A nanobody against plant TIM8, edit by edit

The target was the mitochondrial import inner membrane translocase subunit TIM8 from land plants: MDPSMANNPELLQFLAQEKERAMVNEMVSKMTSVCWDKCITSAPGSKFSSSESSCLTHCAQRYMDMSMIIMKRFNSQ

The starting binder was a nanobody of 118 residues: QVQLVESGGGLVRPGGSLRLSCAASGSFFRFYLMGWYRQAPGKQRELVARITLFGSTDYADSVKGRFTISRDNAKNAVYLQMNSLKPEDTAVYYCNAVLGVGGELQYWGQGTQVTVSS

The site was a helical surface rich in methionine. In the starting model, the binder's CDR1 and CDR3 loops covered target E20, M23, V24 and M27. CDR2 lay along target M64, D65 and M68, while binder L33 and V98 met target M71. Residues are numbered sequentially along each chain, not by an antibody scheme.

All structures and binding effects described here were computed, and none was measured. Each mutant was built on and compared with the best design up to that point, called the parent sequence.

The first mutant carried G102->R in CDR3, where the glycine had no steady contact with the target. Following this edit, predicted binding was essentially unaltered, and the edit was not kept. The arginine lay near the like charge of target K30, and binder V98 lost its contact with M71. The position apparently tolerated a long side chain, but this one found no favorable partner.

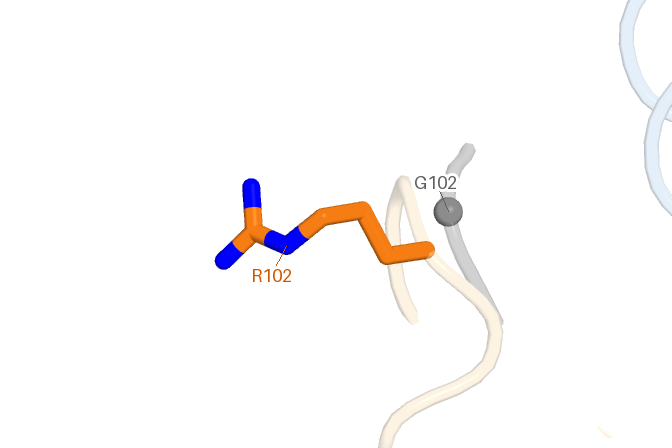
G102->R, with no target residue near enough to draw; close-ups show the old side chain in gray, the new one in orange and target residues in blue. Each close-up shows one of several predicted models, with close polar atoms joined by dashes; a bond that most other predictions lack is treated as absent in the text.

The next mutant combined F31->Y in CDR1 with T52->N in CDR2. F31 had rested on target V24 and M27, and T52 on M64 and M68. The computed verdict was improved binding, and this became the parent sequence. Y31 kept only V24, while N52 formed a hydrogen bond to target D65. In CDR3, L99 gained target E20, and V101 gained M27 and a backbone hydrogen bond to S67. An amide is a good donor to a carboxylate, so N52 may have helped, but this mutant alone could not separate the two edits.

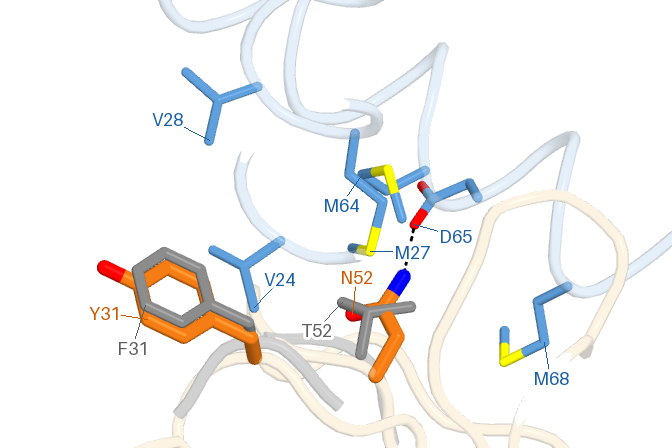
T52->N and F31->Y, with target V24, M27, V28, M64, D65 and M68.

F28->V in CDR1 was paired with T57->V in CDR2. F28 had lain against target E20, R21 and V24, whereas T57 only grazed M68. The binder ended up with predicted binding about as good as before, and the parent sequence stayed. V28 held E20 and V24 but lost R21, V57 remained peripheral, and binder Y107 gained a hydrogen bond to E20. That bond may have offset the smaller nonpolar surface at position 28.

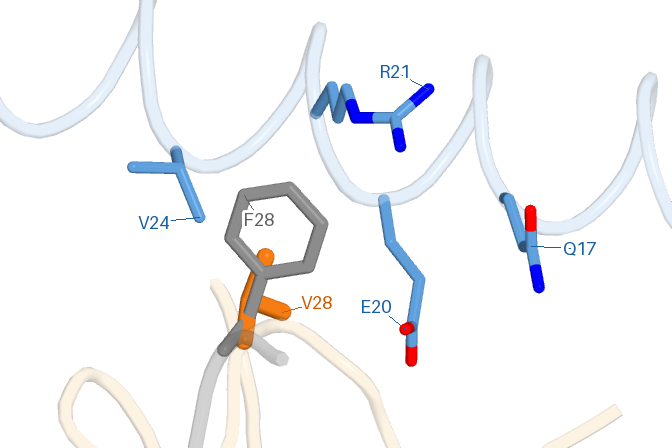
F28->V, with target Q17, E20, R21 and V24.

Another mutant replaced the same phenylalanine through F28->R and added L53->F, at a CDR2 leucine that touched target M64. The target was expected to be bound less well than by the parent sequence, so both edits were dropped. R28 kept the old contacts and formed a salt bridge with E20, but also sat near the positive R21. F53 still touched M64, while the contacts recently gained by L99 and V101 disappeared. Repulsion may have cancelled the salt bridge, although the bulkier F53 could also have been responsible.

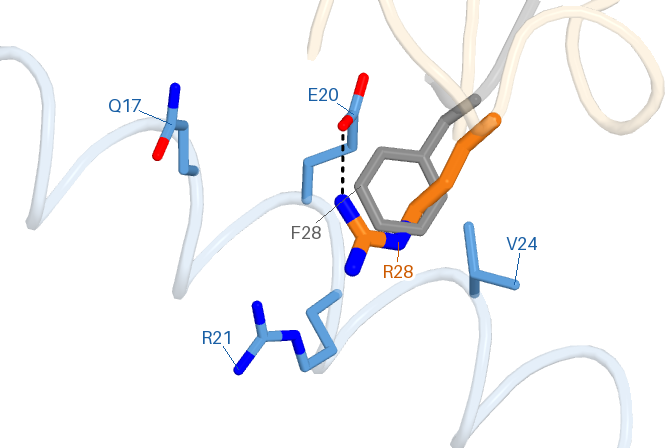
F28->R, with target Q17, E20, R21 and V24.

V101->W changed a CDR3 valine that touched target M27 and Y63 and bonded to S67 through its backbone. In short, the prediction was worse binding, and the valine stayed. The tryptophan lay against Y63 and S67 without the M27 contact or the backbone bond. Smaller gains and a loss appeared elsewhere, including a hydrogen bond from binder Y37 to target N75. The large indole probably could not sit where the compact valine had.

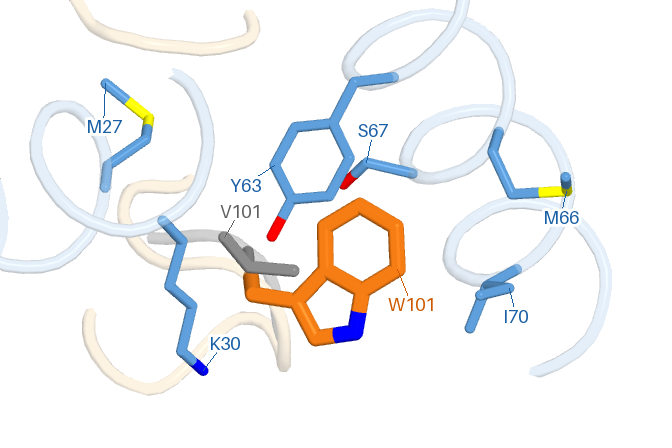
V101->W, with target M27, K30, Y63, M66, S67 and I70.

F28->T, made alone, again removed the ring from target E20, R21 and V24. The models marked this mutant as affinity-lowering, and it was set aside. The threonine touched V24 and hydrogen-bonded to E20, as did binder Y107 and the backbone of V2. Since the similarly sized valine had been tolerated in its double mutant, nonpolar character seemed to matter here. Hydrogen bonds at a surface often gain little, because they replace bonds to water.

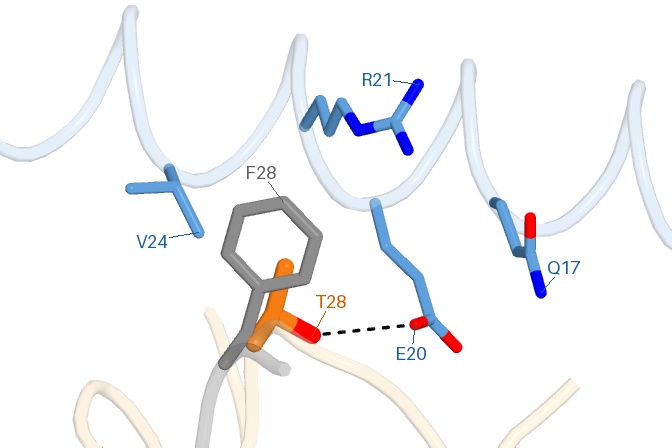
F28->T, with target Q17, E20, R21 and V24.

S56->A in CDR2 came with V98->Y in CDR3. The serine had hydrogen-bonded to target D65, and the valine had rested on M71. Following these edits, modelled binding was greatly reduced, and neither was kept. Lacking a hydroxyl, A56 merely brushed D65 and M68. Y98 still met M71, but L99 lost E20, and V101 lost M27 and its bond to S67. The missing bond to D65, a CDR3 displaced by tyrosine, or both could have explained the drop.

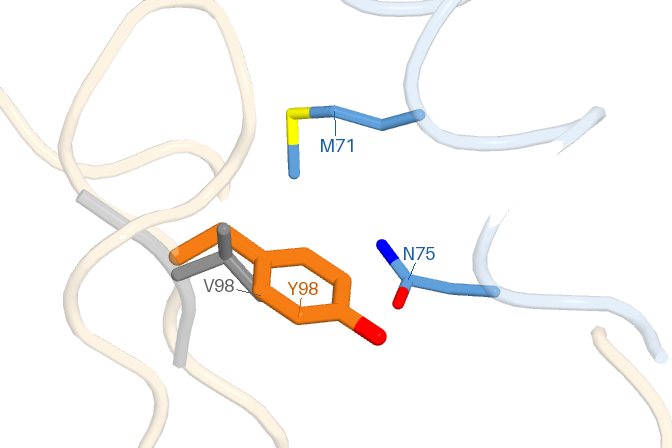
V98->Y, with target M71 and N75.

G102->L returned to the CDR3 glycine, which in this parent sequence only grazed target M71. The predicted verdict was improved binding, and the mutant became the new parent sequence. The leucine also only grazed M71, so the contacts did not explain the gain. Replacing glycine can restrict a loop's flexibility, but arginine had brought no benefit here, so any such effect would have depended on the side chain.

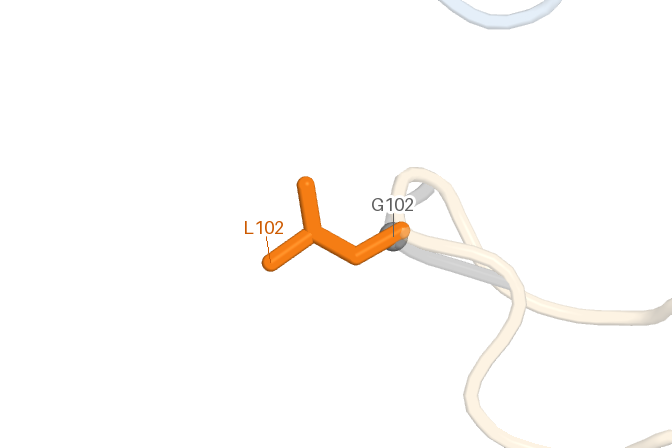
G102->L, with no target residue near enough to draw.

R50->K in CDR2 was combined with L99->P in CDR3. R50 had lain on target M68 and hydrogen-bonded to its backbone, while L99 touched E20, M23, V24 and M27. The binder ended up far worse in predicted binding, and the pair was discarded. The model could not place it reliably on the target, so no new contacts could be read. Proline restricts the backbone and offers less nonpolar reach than leucine, making it a plausible cause, though the lysine could not be cleared.

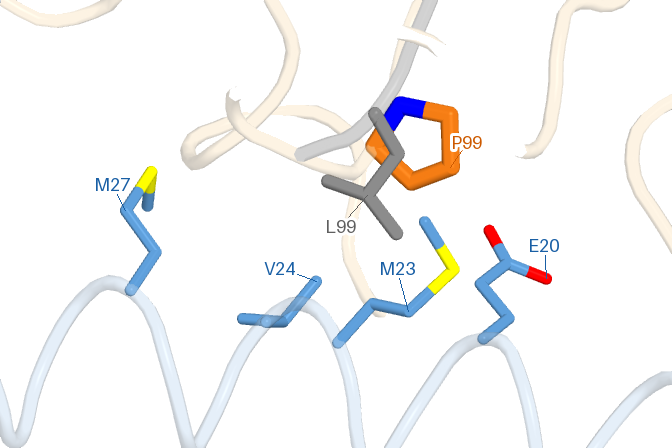
L99->P, with target E20, M23, V24 and M27.

L99->F changed only that leucine, in its seat among target E20, M23, V24 and M27. The target was predicted to be bound much more weakly than by the parent sequence, which was retained. Again, no trustworthy arrangement of the complex emerged. Phenylalanine is also hydrophobic, so the patch probably required leucine's branched shape and size as well as its chemistry.

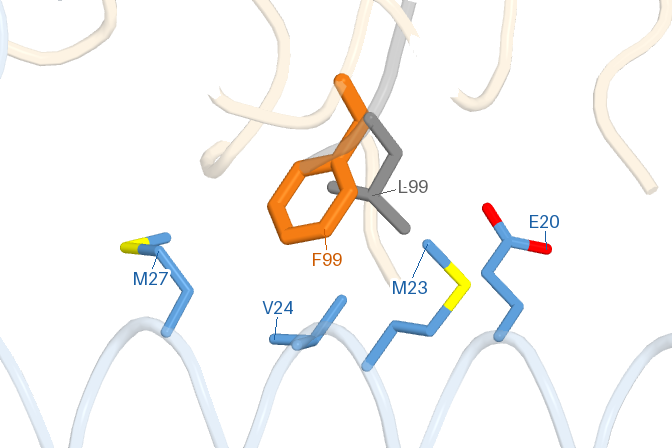
L99->F, with target E20, M23, V24 and M27.

N52->T restored the starting residue in place of the asparagine bonded to target D65. The short version was likely much worse binding, and N52 stayed. The threonine touched M68 but made no bond to D65. Binder D58 also lost a salt bridge with target K72, and V101 lost its backbone bond to S67. This single reversal showed that the prediction depended on N52, probably because its amide reached D65 and helped seat the neighboring loops.

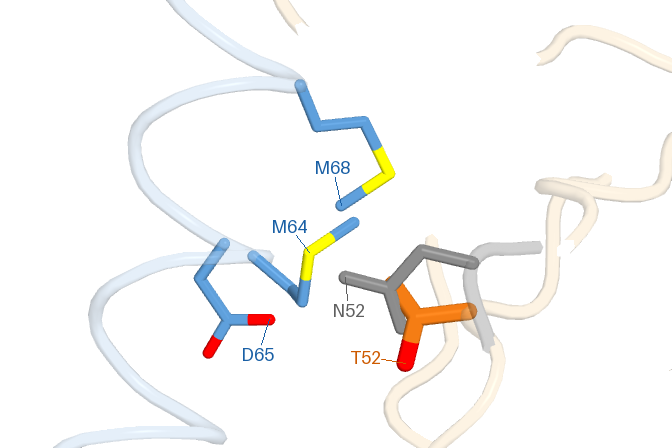
N52->T, with target M64, D65 and M68.

R50->N shortened the CDR2 residue that lay on target M68 and bonded to its backbone. This mutant was classed as affinity-enhancing in the models and became the parent sequence. N50 kept the M68 contact without the hydrogen bond, and V101 lost its bond to S67. However, binder F28 gained target Q17, L33 gained S67, and framework Y37 bonded to the backbone of M71. Removing a long, positive side chain near target K72 may have let the binder settle more closely along the helix.

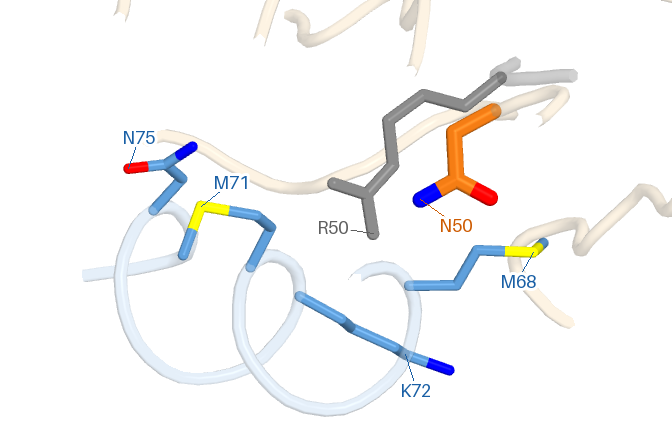
R50->N, with target M68, M71, K72 and N75.

F54->N replaced a CDR2 ring that covered target A60, Q61 and M64. Following this edit, computed binding was reduced, and the phenylalanine was retained. N54 hydrogen-bonded to Q61 and still touched M64. Binder N52 switched to S67 and the M64 backbone, both N52 and S56 lost their bonds to D65, and L33 lost S67. The ring probably supplied nonpolar packing and also held CDR2 in position against D65.

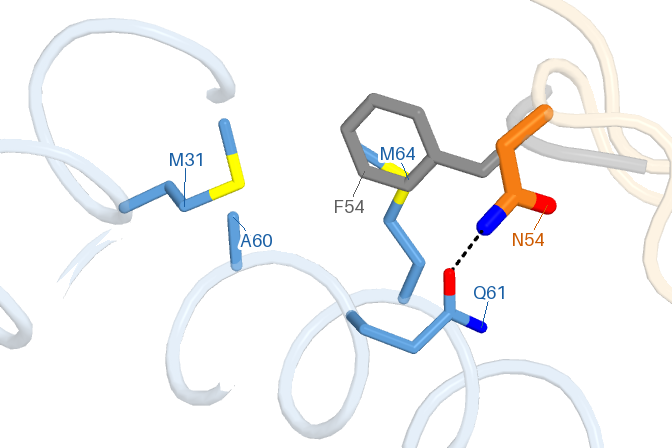
F54->N, with target M31, A60, Q61 and M64.

V98->E put a charge in place of the CDR3 valine on target M71. The modelled verdict was reduced binding, so the parent sequence stood. E98 still touched M71 and bonded to N75, and V101 regained its bond to S67. Against that, L33 lost S67, and framework Y37 and R45 lost their bonds to the backbones of target M71 and N75, respectively. A longer, charged side chain beside methionine probably cost hydration and disturbed the neighboring framework contacts.

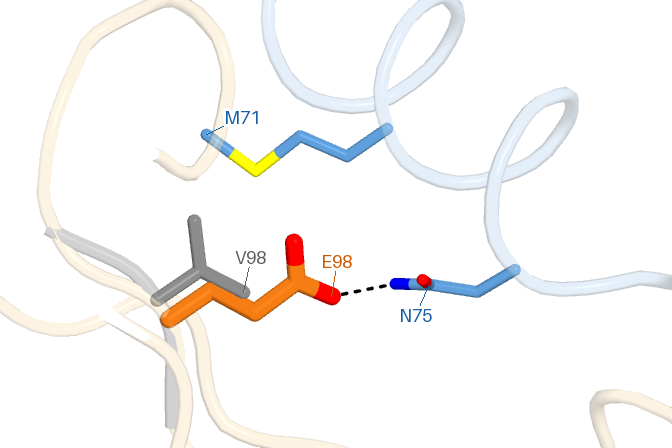
V98->E, with target M71 and N75.

N52->L was paired with L102->I. N52 had bonded to target D65 and touched M68, while L102 only skimmed I70 and M71. The binder ended up with far poorer predicted binding, and both edits were rejected. No dependable complex was obtained. Leucine cannot hydrogen-bond to D65 through its side chain, so the result agreed with the threonine reversal, although a contribution from I102 remained possible.

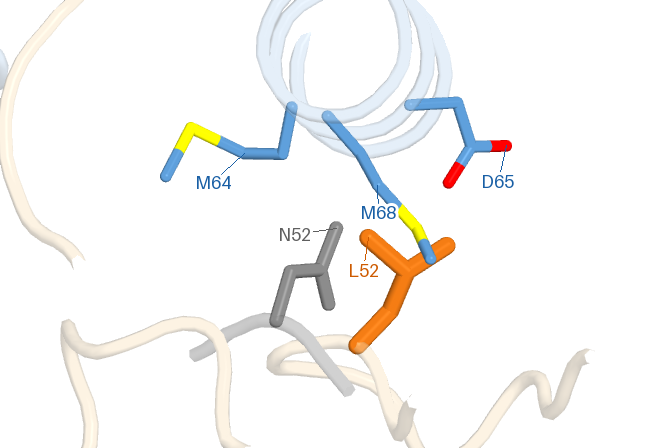
N52->L, with target M64, D65 and M68.

N50->I and V98->R replaced the residues resting on target M68 and M71, respectively. The target was expected to be held less well than by the parent sequence, and neither edit was carried forward. I50 touched M68 and K72, but R98 only brushed M71, F74 and N75. Binder Y31 gained M27, while the F28, L33 and Y37 contacts that had arrived with N50 were lost. Either edit could have been responsible, though every mutant with a larger residue at 98 had fared worse.

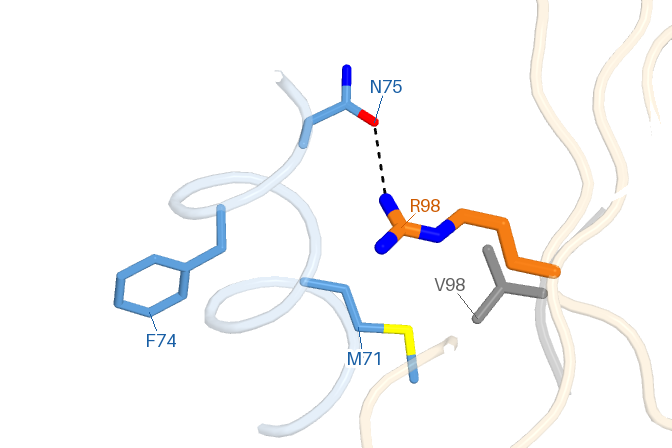
V98->R, with target M71, F74 and N75.

L33->I in CDR1 came with S56->Y in CDR2. L33 had touched target S67, M68 and M71, and S56 had bonded to D65. In brief, much worse binding was predicted, and the parent sequence was unchanged. I33 traded M71 for M64, while Y56 lay on Q61 and bonded to it instead of D65. Y31 gained M27, but F28 lost Q17, L99 lost M27, and Y37 lost its bond to M71. Both mutants lacking S56 had fallen sharply, which suggested a role for its bond to D65, but each carried a second edit.

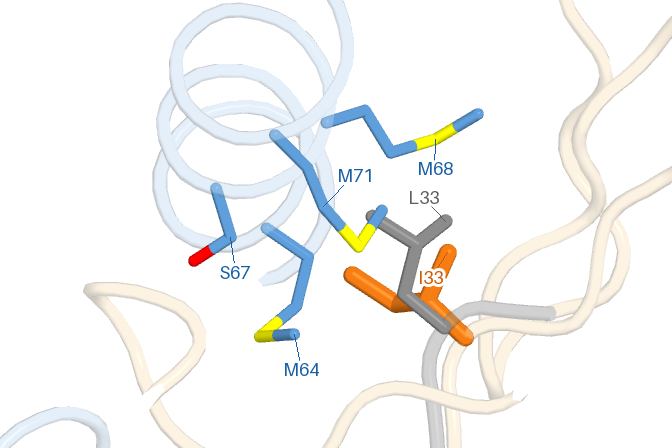
L33->I, with target M64, S67, M68 and M71.

The best design overall carried F31->Y, R50->N, T52->N and G102->L. It was predicted to bind far better than the starting nanobody, with a confidently modelled interface. Its sequence was: QVQLVESGGGLVRPGGSLRLSCAASGSFFRYYLMGWYRQAPGKQRELVANINLFGSTDYADSVKGRFTISRDNAKNAVYLQMNSLKPEDTAVYYCNAVLGVLGELQYWGQGTQVTVSS

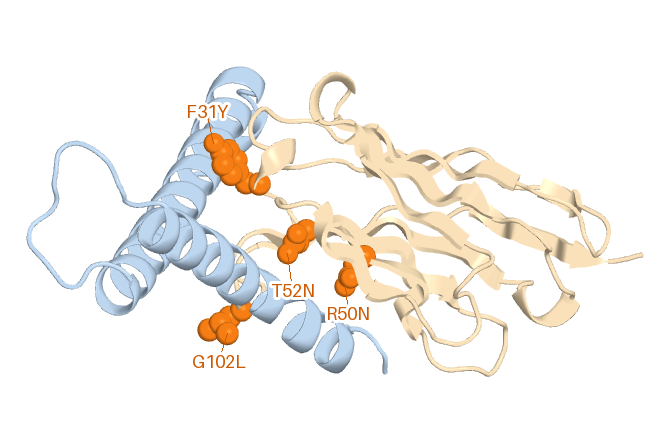
The whole final complex, with the target in pale blue, the binder in pale orange and the side chains that differ from the start as orange spheres.

The predictions favored closely fitted nonpolar side chains on this target's methionine-rich helices. On the binder, that meant leucine at 99 against target M23, V24 and M27, and compact valines at 98 against M71 and at 101 against Y63. It also meant phenylalanine at 54 over A60, Q61 and M64, and a nonpolar residue at 28 beside E20 and R21. Leucine at 102 helped for reasons the contacts left open, while Y31 and L33 were never tested alone.

The favored polar anchor was binder N52 on target D65, probably supported by S56, and the short, neutral N50 was preferred to arginine beside M68. In the best model, binder Y32 also bonded to target E20, D58 paired with K72, and framework residues including Y37 and R45 held the region around N75. The predictions argued against larger aromatics at 99 or 101, charge at 98, and losing the bonds to D65. They also discouraged giving up nonpolar packing for a new hydrogen bond, a trade that lowered expected binding at positions 28, 54 and 98.